# Side-chain replacements in a minibinder against a DUF7662 protein

A phenylalanine on one strand of the target, a DUF7662 domain-containing protein from Bradyrhizobium, meets both the helices and the sheet of a 94-residue minibinder. The structures and the changes in binding described here all come from a computational assessment of predicted complexes, not from measurement.

Target sequence: MSFRKSIYEPLHQRLLSARGQIVRLTFTEMDEILGRKLPASAHKFTAWWSNESFMKAGHTQAWAWMNAGFRAHASIKNHAVEFRRA

Starting binder sequence: MEEELKKKVKELKEEIEELLEGEDGAEIEVLVLKEGSKYALDVFAFTFEGDAFEEIKEFEGEAKSLEELIEVLEKGKEIIKKGVKKYLEEKEEQ

Co-folded model of the target and the binder:
């Protein structure tokens, strides 16, 4: 049986394995976890990090942290994100 | 114009999924973001071979209006389709 996955599955797994209430990651660490660079929109749109999208199809980045029980709190200025348990 | 965009996103997804119909583990993700007057479109076609991730093709675009975004989406759709077709052709040659 094949489970539907996304390019953000490595982040999902990283957050599932986390212990504690906050996971702090730089955007570079995000790239390392994902095995690819974050899209340009992640560096330009705060909406990329929120639980709101204008439209979507498939499992987007928000799926990865929400289904691991987290919300993202990103600082594009500081090139970093905090994932906090919801 | 939003309804036209929704239709175009659905068409993009369906057209790519049709090309990938025989490929186990192949997926497409489409994301549209809006922040103020600007928009982003991210499209990723990929596959998992077991647990191994493989990117087939990606497209990233930006727009300053819904009208421009629809144009970007149509361009992105064609780029993704070409990439998927190339991927399938190379796979068959192996």

That phenylalanine is target Phe54, and its strand pairs with the binder's first strand. The binder's sheet also covers target Phe45, Ile7 and Pro39, and acidic binder residues meet target Lys5, Arg36 and Lys44. Each candidate makes replacements in the working design, the highest-ranked binder so far.

## Candidate 1: Phe48Trp

Binder Phe48, on strand 2, rests against target Lys5 and Ser6. With tryptophan there, predicted affinity is essentially unchanged. The larger ring keeps only the Lys5 contact, so its extra surface appears to go unused, and the starting sequence stays in place.

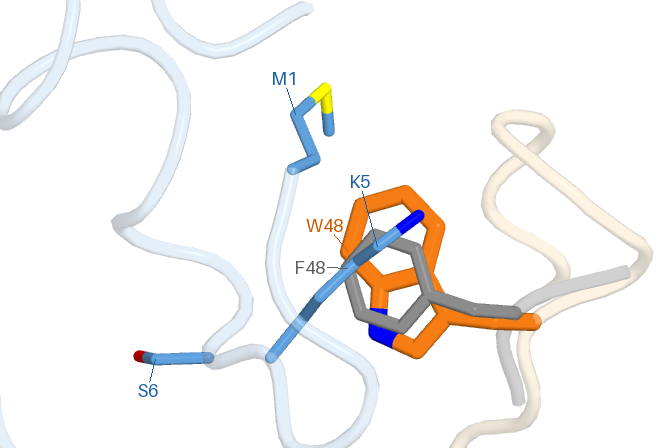
Phe48Trp, with the old side chain in gray, the new one in orange, and target Met1, Lys5 and Ser6 in blue. Each close-up shows one of several predicted models, with close polar atoms joined by dashes; the text goes by what most predictions agree on, which may be fewer bonds.

## Candidate 2: Tyr39Phe

Binder Tyr39, on strand 2, touches target Phe54. Removing its hydroxyl leaves the ranking about level, and the replacement is not kept. Phe39 still meets Phe54, suggesting that the ring supplies this contact. Elsewhere, binder Glu35 loses a hydrogen bond to the backbone of target Ala47.

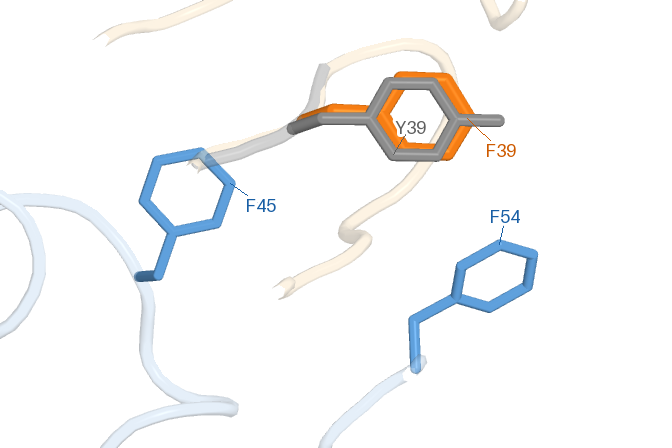
Tyr39Phe beside target Phe45 and Phe54.

## Candidate 3: Leu66Phe

Binder Leu66 reaches target Phe54 from helix 2. The phenylalanine candidate ranks about the same, so leucine stays. The new ring finds no consistent partner on the target, which suggests that the original contact is not essential.

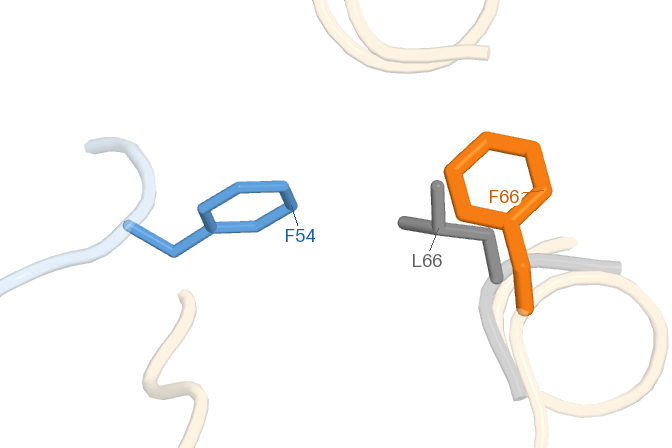
Leu66Phe near target Phe54.

## Candidate 4: Glu35Tyr/Glu60Val

Binder Glu35, on strand 1, lies against target Phe45 and hydrogen-bonds to the Thr46 side chain and the Thr46 and Ala47 backbone. Binder Glu60, on strand 3, touches target Pro39 and bonds to the backbone of target Ala40. Predicted affinity falls sharply, and the pair is discarded. No reliable binding arrangement emerges. Losing carboxylates that accept backbone hydrogen bonds is a plausible cause, though either replacement could be responsible.

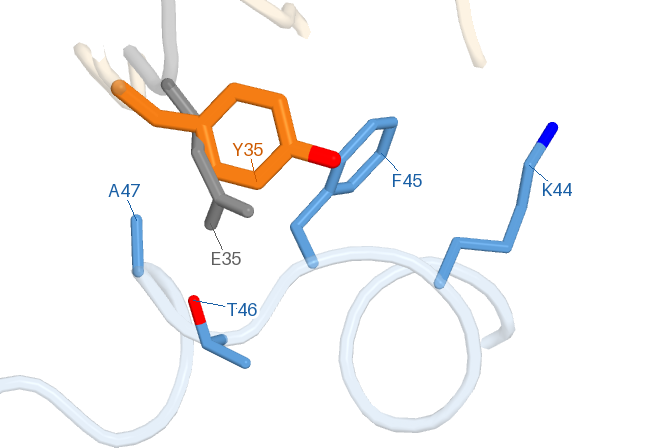
Glu35Tyr with target Lys44, Phe45, Thr46 and Ala47.

## Candidate 5: Glu23Leu/Val30Ile

Binder Glu23 sits in a loop without lasting target contact, while Val30, on strand 1, touches target Ala57 and pairs with its backbone. This candidate ranks higher and becomes the working design. Ile30 keeps both interactions, and Leu23 gains none. Isoleucine suits a strand and may fill the space better, but the contacts neither explain the gain nor assign it to one replacement.

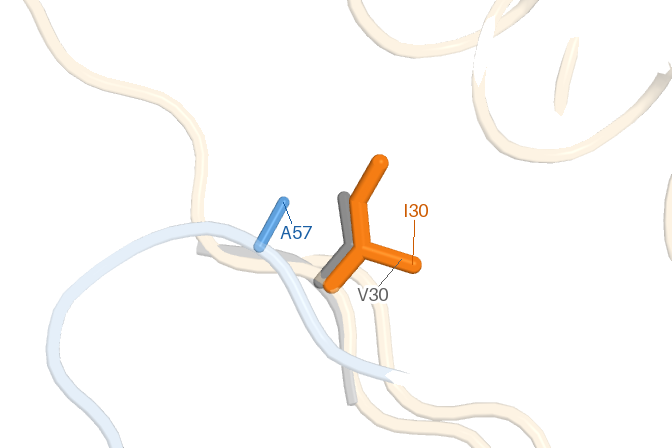
Val30Ile beside target Ala57.

## Candidate 6: Phe48Trp

In the design carrying Leu23 and Ile30, binder Phe48 still contacts target Lys5 and Ser6. Predicted affinity rises with tryptophan, which is carried forward. Trp48 now spans target Lys5 and Glu9. Reaching Glu9 may distinguish this result from candidate 1, implying that the value of a larger ring depends on how the rest of the binder positions it.

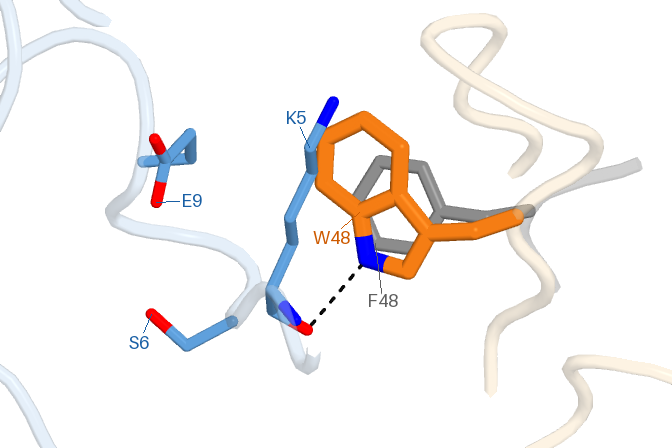
Phe48Trp with target Lys5, Ser6 and Glu9.

## Candidate 7: Ala40Leu/Asp51Glu

Binder Ala40, on strand 2, sits against target Phe45, and binder Asp51 forms a salt bridge from a loop to target Lys5. The candidate ranks far lower and is dropped. Its placement on the target cannot be predicted with confidence. Leucine may crowd Phe45, or the longer glutamate may misplace the charge facing Lys5.

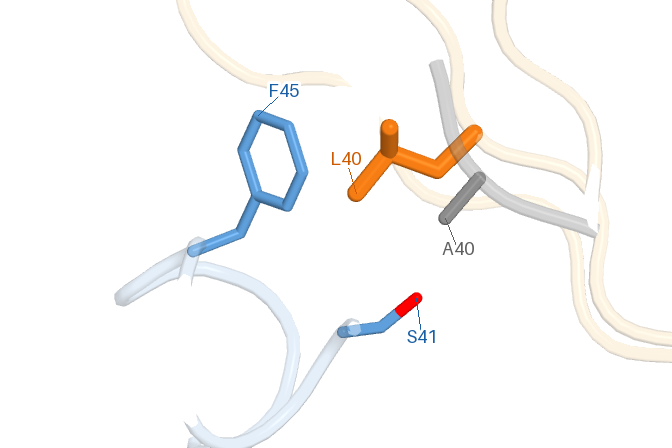
Ala40Leu near target Ser41 and Phe45.

## Candidate 8: Leu31Tyr/Asp51Glu

Binder Leu31, on strand 1, only grazes a target patch that includes Trp48, Met55 and Thr60, while binder Asp51 pairs with target Lys5. Predicted affinity falls steeply, and neither replacement is kept. Tyr31 presses against Thr60, Glu51 loses the salt bridge, and binder Glu29, Glu35 and Lys38 lose hydrogen bonds to the target backbone. The bulky ring may displace the sheet, although Asp51Glu, shared with candidate 7, could contribute to both results.

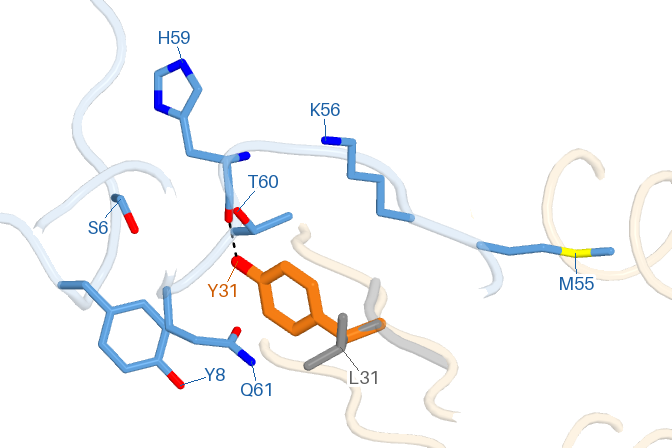
Leu31Tyr among target residues including Tyr8, Met55, Thr60 and Gln61.

## Candidate 9: Lys6Ala

Binder Lys6, on helix 1, contacts target Met55. Shortening it to alanine makes no clear difference to the ranking, so lysine stays. Ala6 still reaches Met55, and binder Leu31 and Leu33 gain contacts with target Thr60 and Ser53. The long, charged side chain appears dispensable.

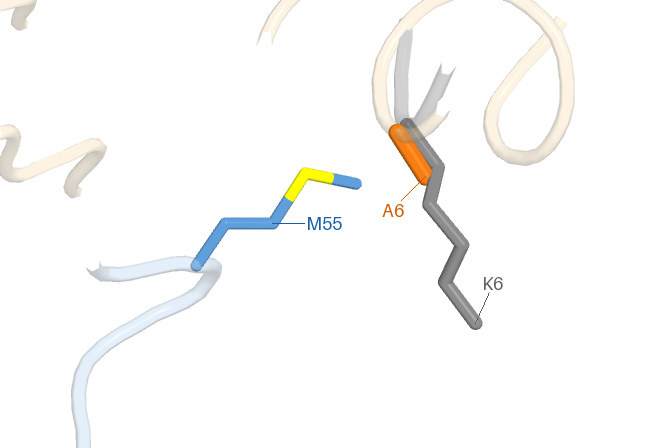
Lys6Ala beside target Met55.

## Candidate 10: Lys34Gln/Phe46Met

Binder Lys34, on strand 1, lies along target Phe54, and binder Phe46, on strand 2, meets target Ser6. The pair ranks much lower and is set aside. Both contacts persist and Met46 adds target Ile7, but binder Glu35 and Lys38 lose hydrogen bonds to the backbone of target Ala47 and Lys44. The cause is unclear, especially as candidate 2 tolerates losing the Ala47 bond.

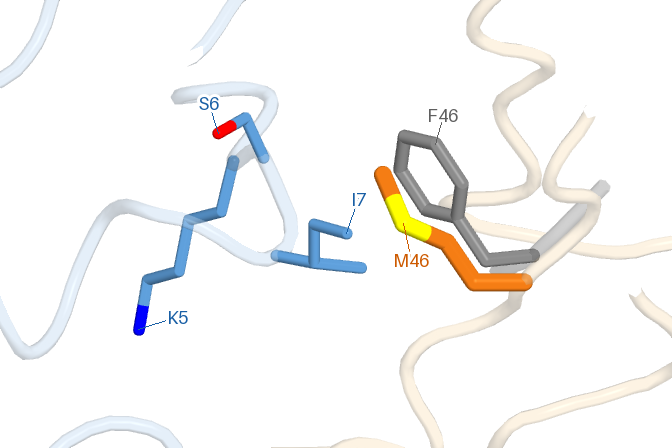
Phe46Met with target Lys5, Ser6 and Ile7.

## Candidate 11: Glu17Arg/Asp51Asn

Binder Glu17, on helix 1, has no stable target partner, while binder Asp51 makes its salt bridge to target Lys5. Predicted affinity rises, and both replacements enter the working design. Asn51 hydrogen-bonds to Lys5, and binder Glu62 gains contact with target Phe45. A neutral group of aspartate's length apparently suffices at position 51. Arg17 lies near target Arg4, a normally unfavorable pairing of like charges, so the contacts do not fully explain the gain.

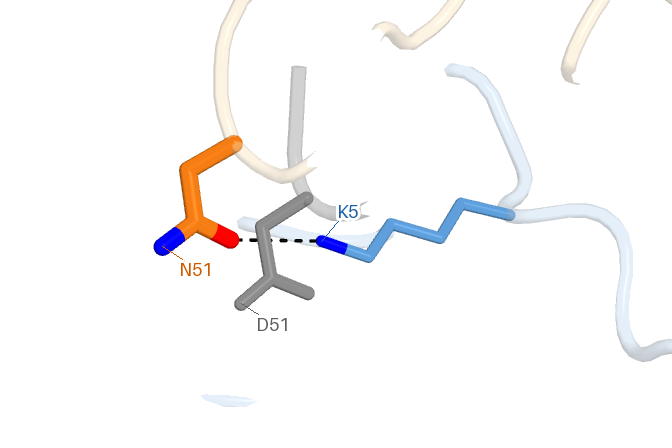
Asp51Asn beside target Lys5.

## Candidate 12: Glu35Leu

Binder Glu35 touches target Phe45 and Thr46 and hydrogen-bonds to Thr46 and Ala47. Leucine brings a large fall in predicted affinity, so glutamate is retained. Leu35 keeps only the Phe45 contact, and binder Leu33 and Lys38 lose theirs with that ring. This single replacement suggests that the carboxylate anchors the region through bonds a hydrocarbon cannot make, consistent with candidate 4.

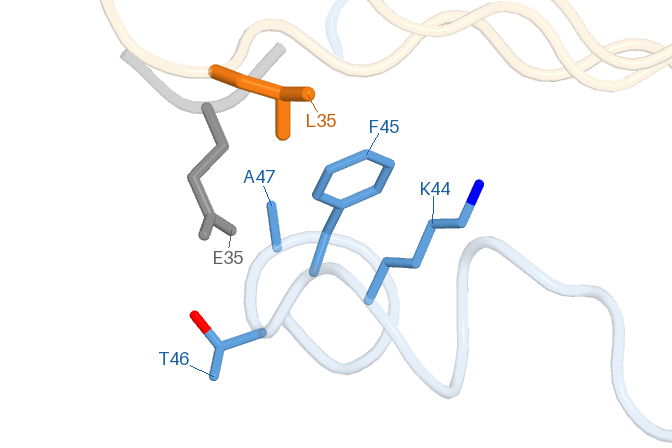
Glu35Leu with target Lys44, Phe45, Thr46 and Ala47.

## Candidate 13: Glu29Asp/Ile30Val

On strand 1, binder Glu29 hydrogen-bonds to target Ser6 and the Ile7 backbone and touches Gly58 and His59. Binder Ile30 lies against target Ala57. Shortening both gives a candidate that ranks lower and is not adopted. Asp29 trades Ser6 and Ile7 for a salt bridge to target Arg4 and a bond to the His59 backbone. Val30 keeps the strand pairing but loses its packing against Ala57. Reduced reach at either position may be the cost.

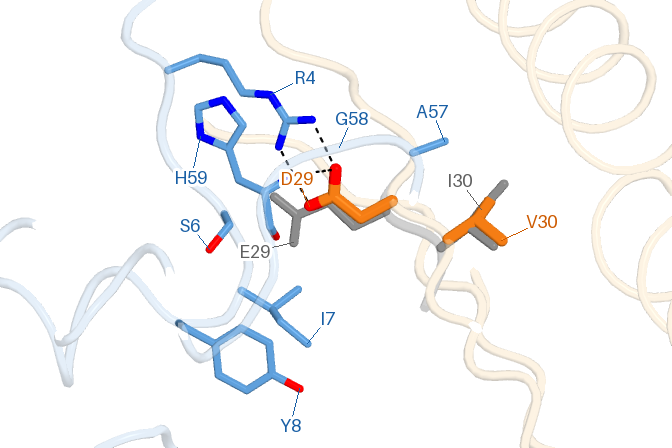
Glu29Asp/Ile30Val among target residues including Arg4, Ser6, Ile7, Ala57 and His59.

## Candidate 14: Arg17Leu/Leu66Val

Binder Arg17 sits near target Arg4, and binder Leu66 touches target Phe54. Predicted affinity falls substantially, leaving the working design as it is. Neither new side chain holds a target contact, binder Lys13 leaves target Ala57, and binder Trp48 loses a bond to the backbone of target Ser6. Any relief of charge repulsion seems outweighed, perhaps by a shift of the helices.

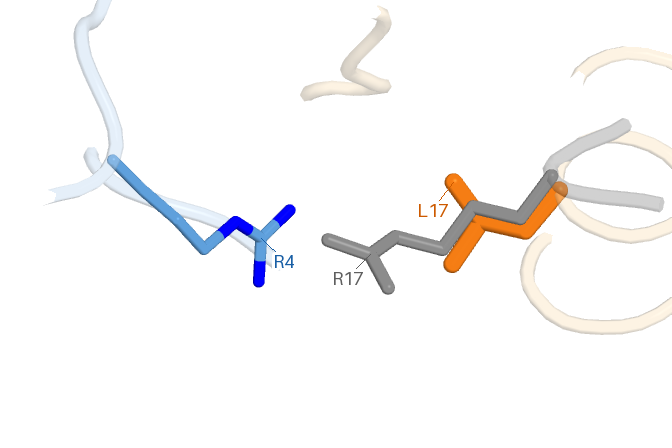
Arg17Leu near target Arg4.

## Candidate 15: Glu27Asn/Lys38Arg

Binder Glu27, on strand 1, brushes target Arg4, and binder Lys38, on strand 2, rests on target Phe45. The pair ranks higher and is carried forward. Asn27 lies against Arg4 and bonds to the backbone of target Lys5, while Arg38 keeps Phe45 and bonds to the backbone of target Lys44. Binder Glu29 also gains a bond to the backbone of target His59. Together these may outweigh a lost salt bridge between binder Glu55 and target Arg36.

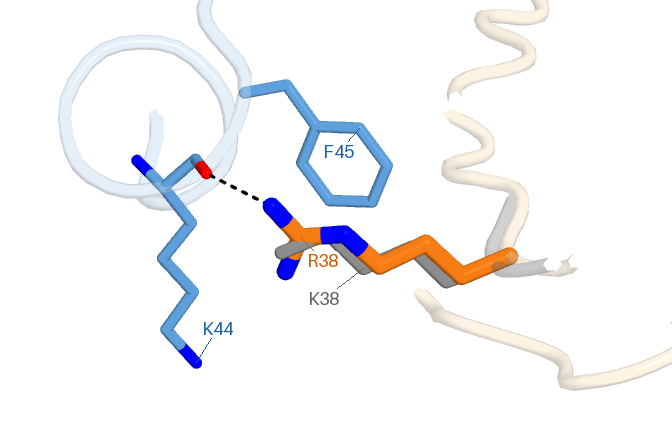
Lys38Arg beside target Lys44 and Phe45.

## Candidate 16: Arg17Lys/Ala40Val

Binder Arg17 now skims target Met1, and binder Ala40 touches target Phe45. This candidate ranks far lower and is discarded. Lys17 and Val40 keep those contacts, but binder Lys13 loses target Ala57 and binder Glu29 loses target His59. As in candidate 7, extra bulk at position 40 may disturb the fit, although neither candidate tests it alone.

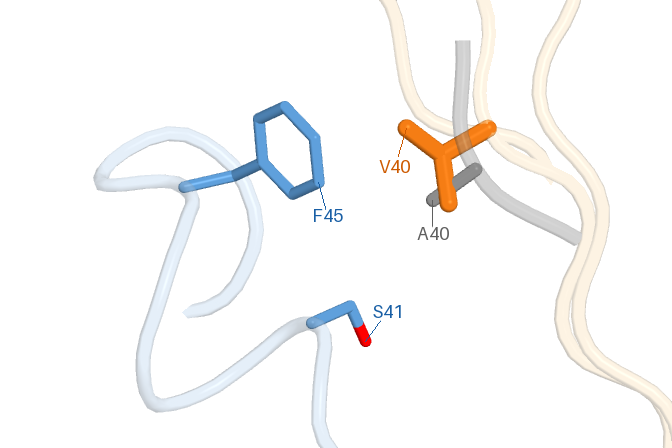
Ala40Val near target Ser41 and Phe45.

## Candidate 17: Phe44Trp

Binder Phe44, on strand 2, nestles among target Ile7, Arg36 and Pro39. Predicted affinity falls with tryptophan, and phenylalanine stays. Trp44 touches the same residues, so the contacts offer no explanation, though the smaller ring may fit this patch better.

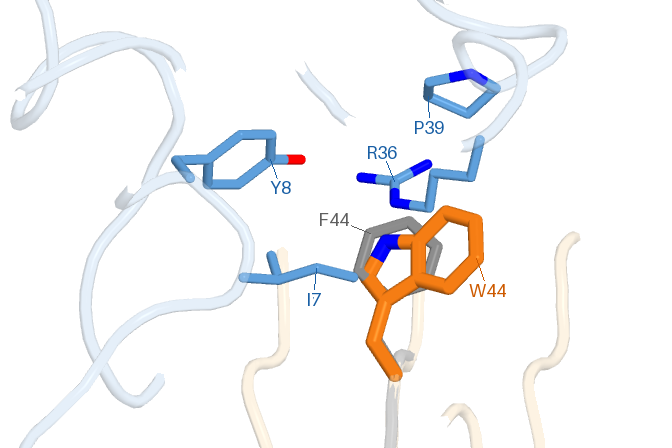
Phe44Trp with target Ile7, Tyr8, Arg36 and Pro39.

## Candidate 18: Lys6Asp/Arg38Lys

Binder Lys6 meets target Met55, while binder Arg38 engages target Phe45 and the Lys44 backbone. The candidate ranks lower and is not kept. Lys38 preserves both interactions, but Asp6 loses Met55, and binder Glu2, Leu5 and Lys13 lose contacts along the same target strand. Since alanine is tolerated at position 6, aspartate's charge or weak helix propensity may be responsible, though a contribution from Arg38Lys remains possible.

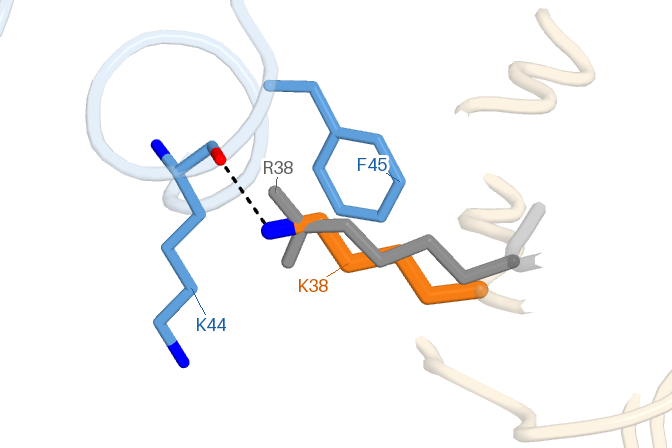
Arg38Lys beside target Lys44 and Phe45.

## The final design and what the predictions favor

The best design overall is candidate 15, which carries Glu17Arg/Glu23Leu/Glu27Asn/Val30Ile/Lys38Arg/Phe48Trp/Asp51Asn. It ranks far higher than the start, and its interface is predicted with confidence.

Final binder sequence: MEEELKKKVKELKEEIRELLEGLDGANIEILVLKEGSRYALDVFAFTWEGNAFEEIKEFEGEAKSLEELIEVLEKGKEIIKKGVKKYLEEKEEQ

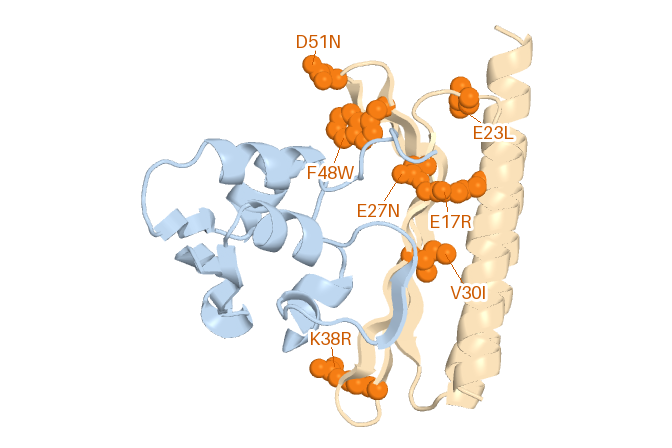
The final complex, with the target in pale blue, the binder in pale orange and side chains that differ from the start as orange spheres.

The predictions favor a binder whose first strand pairs, through Ile30 and Val32, with target Phe54, Met55 and Ala57, while its helices cover the same residues. Around target Phe45 they favor binder Leu33, a small Ala40 and a long, basic Arg38. Aromatic size depends on the site: binder Phe44 suits the target's Ile7, Arg36 and Pro39 patch, whereas binder Trp48 is preferred near target Lys5 once Leu23 and Ile30 are present.

Polar side chains that reach the target backbone recur across the modelled interface. Binder Glu35 has the clearest support, while the evidence for Glu29, Asn27 and Glu60 comes from paired replacements, as does that for Asn51 beside target Lys5.

The predictions argue against removing the carboxylate at binder position 35 or enlarging the ring at 44. With less certainty, because these changes come in pairs, they also disfavor added bulk at 31 and 40, shorter side chains at 29 and 30, glutamate at 51, aspartate at 6 and the loss of Arg17.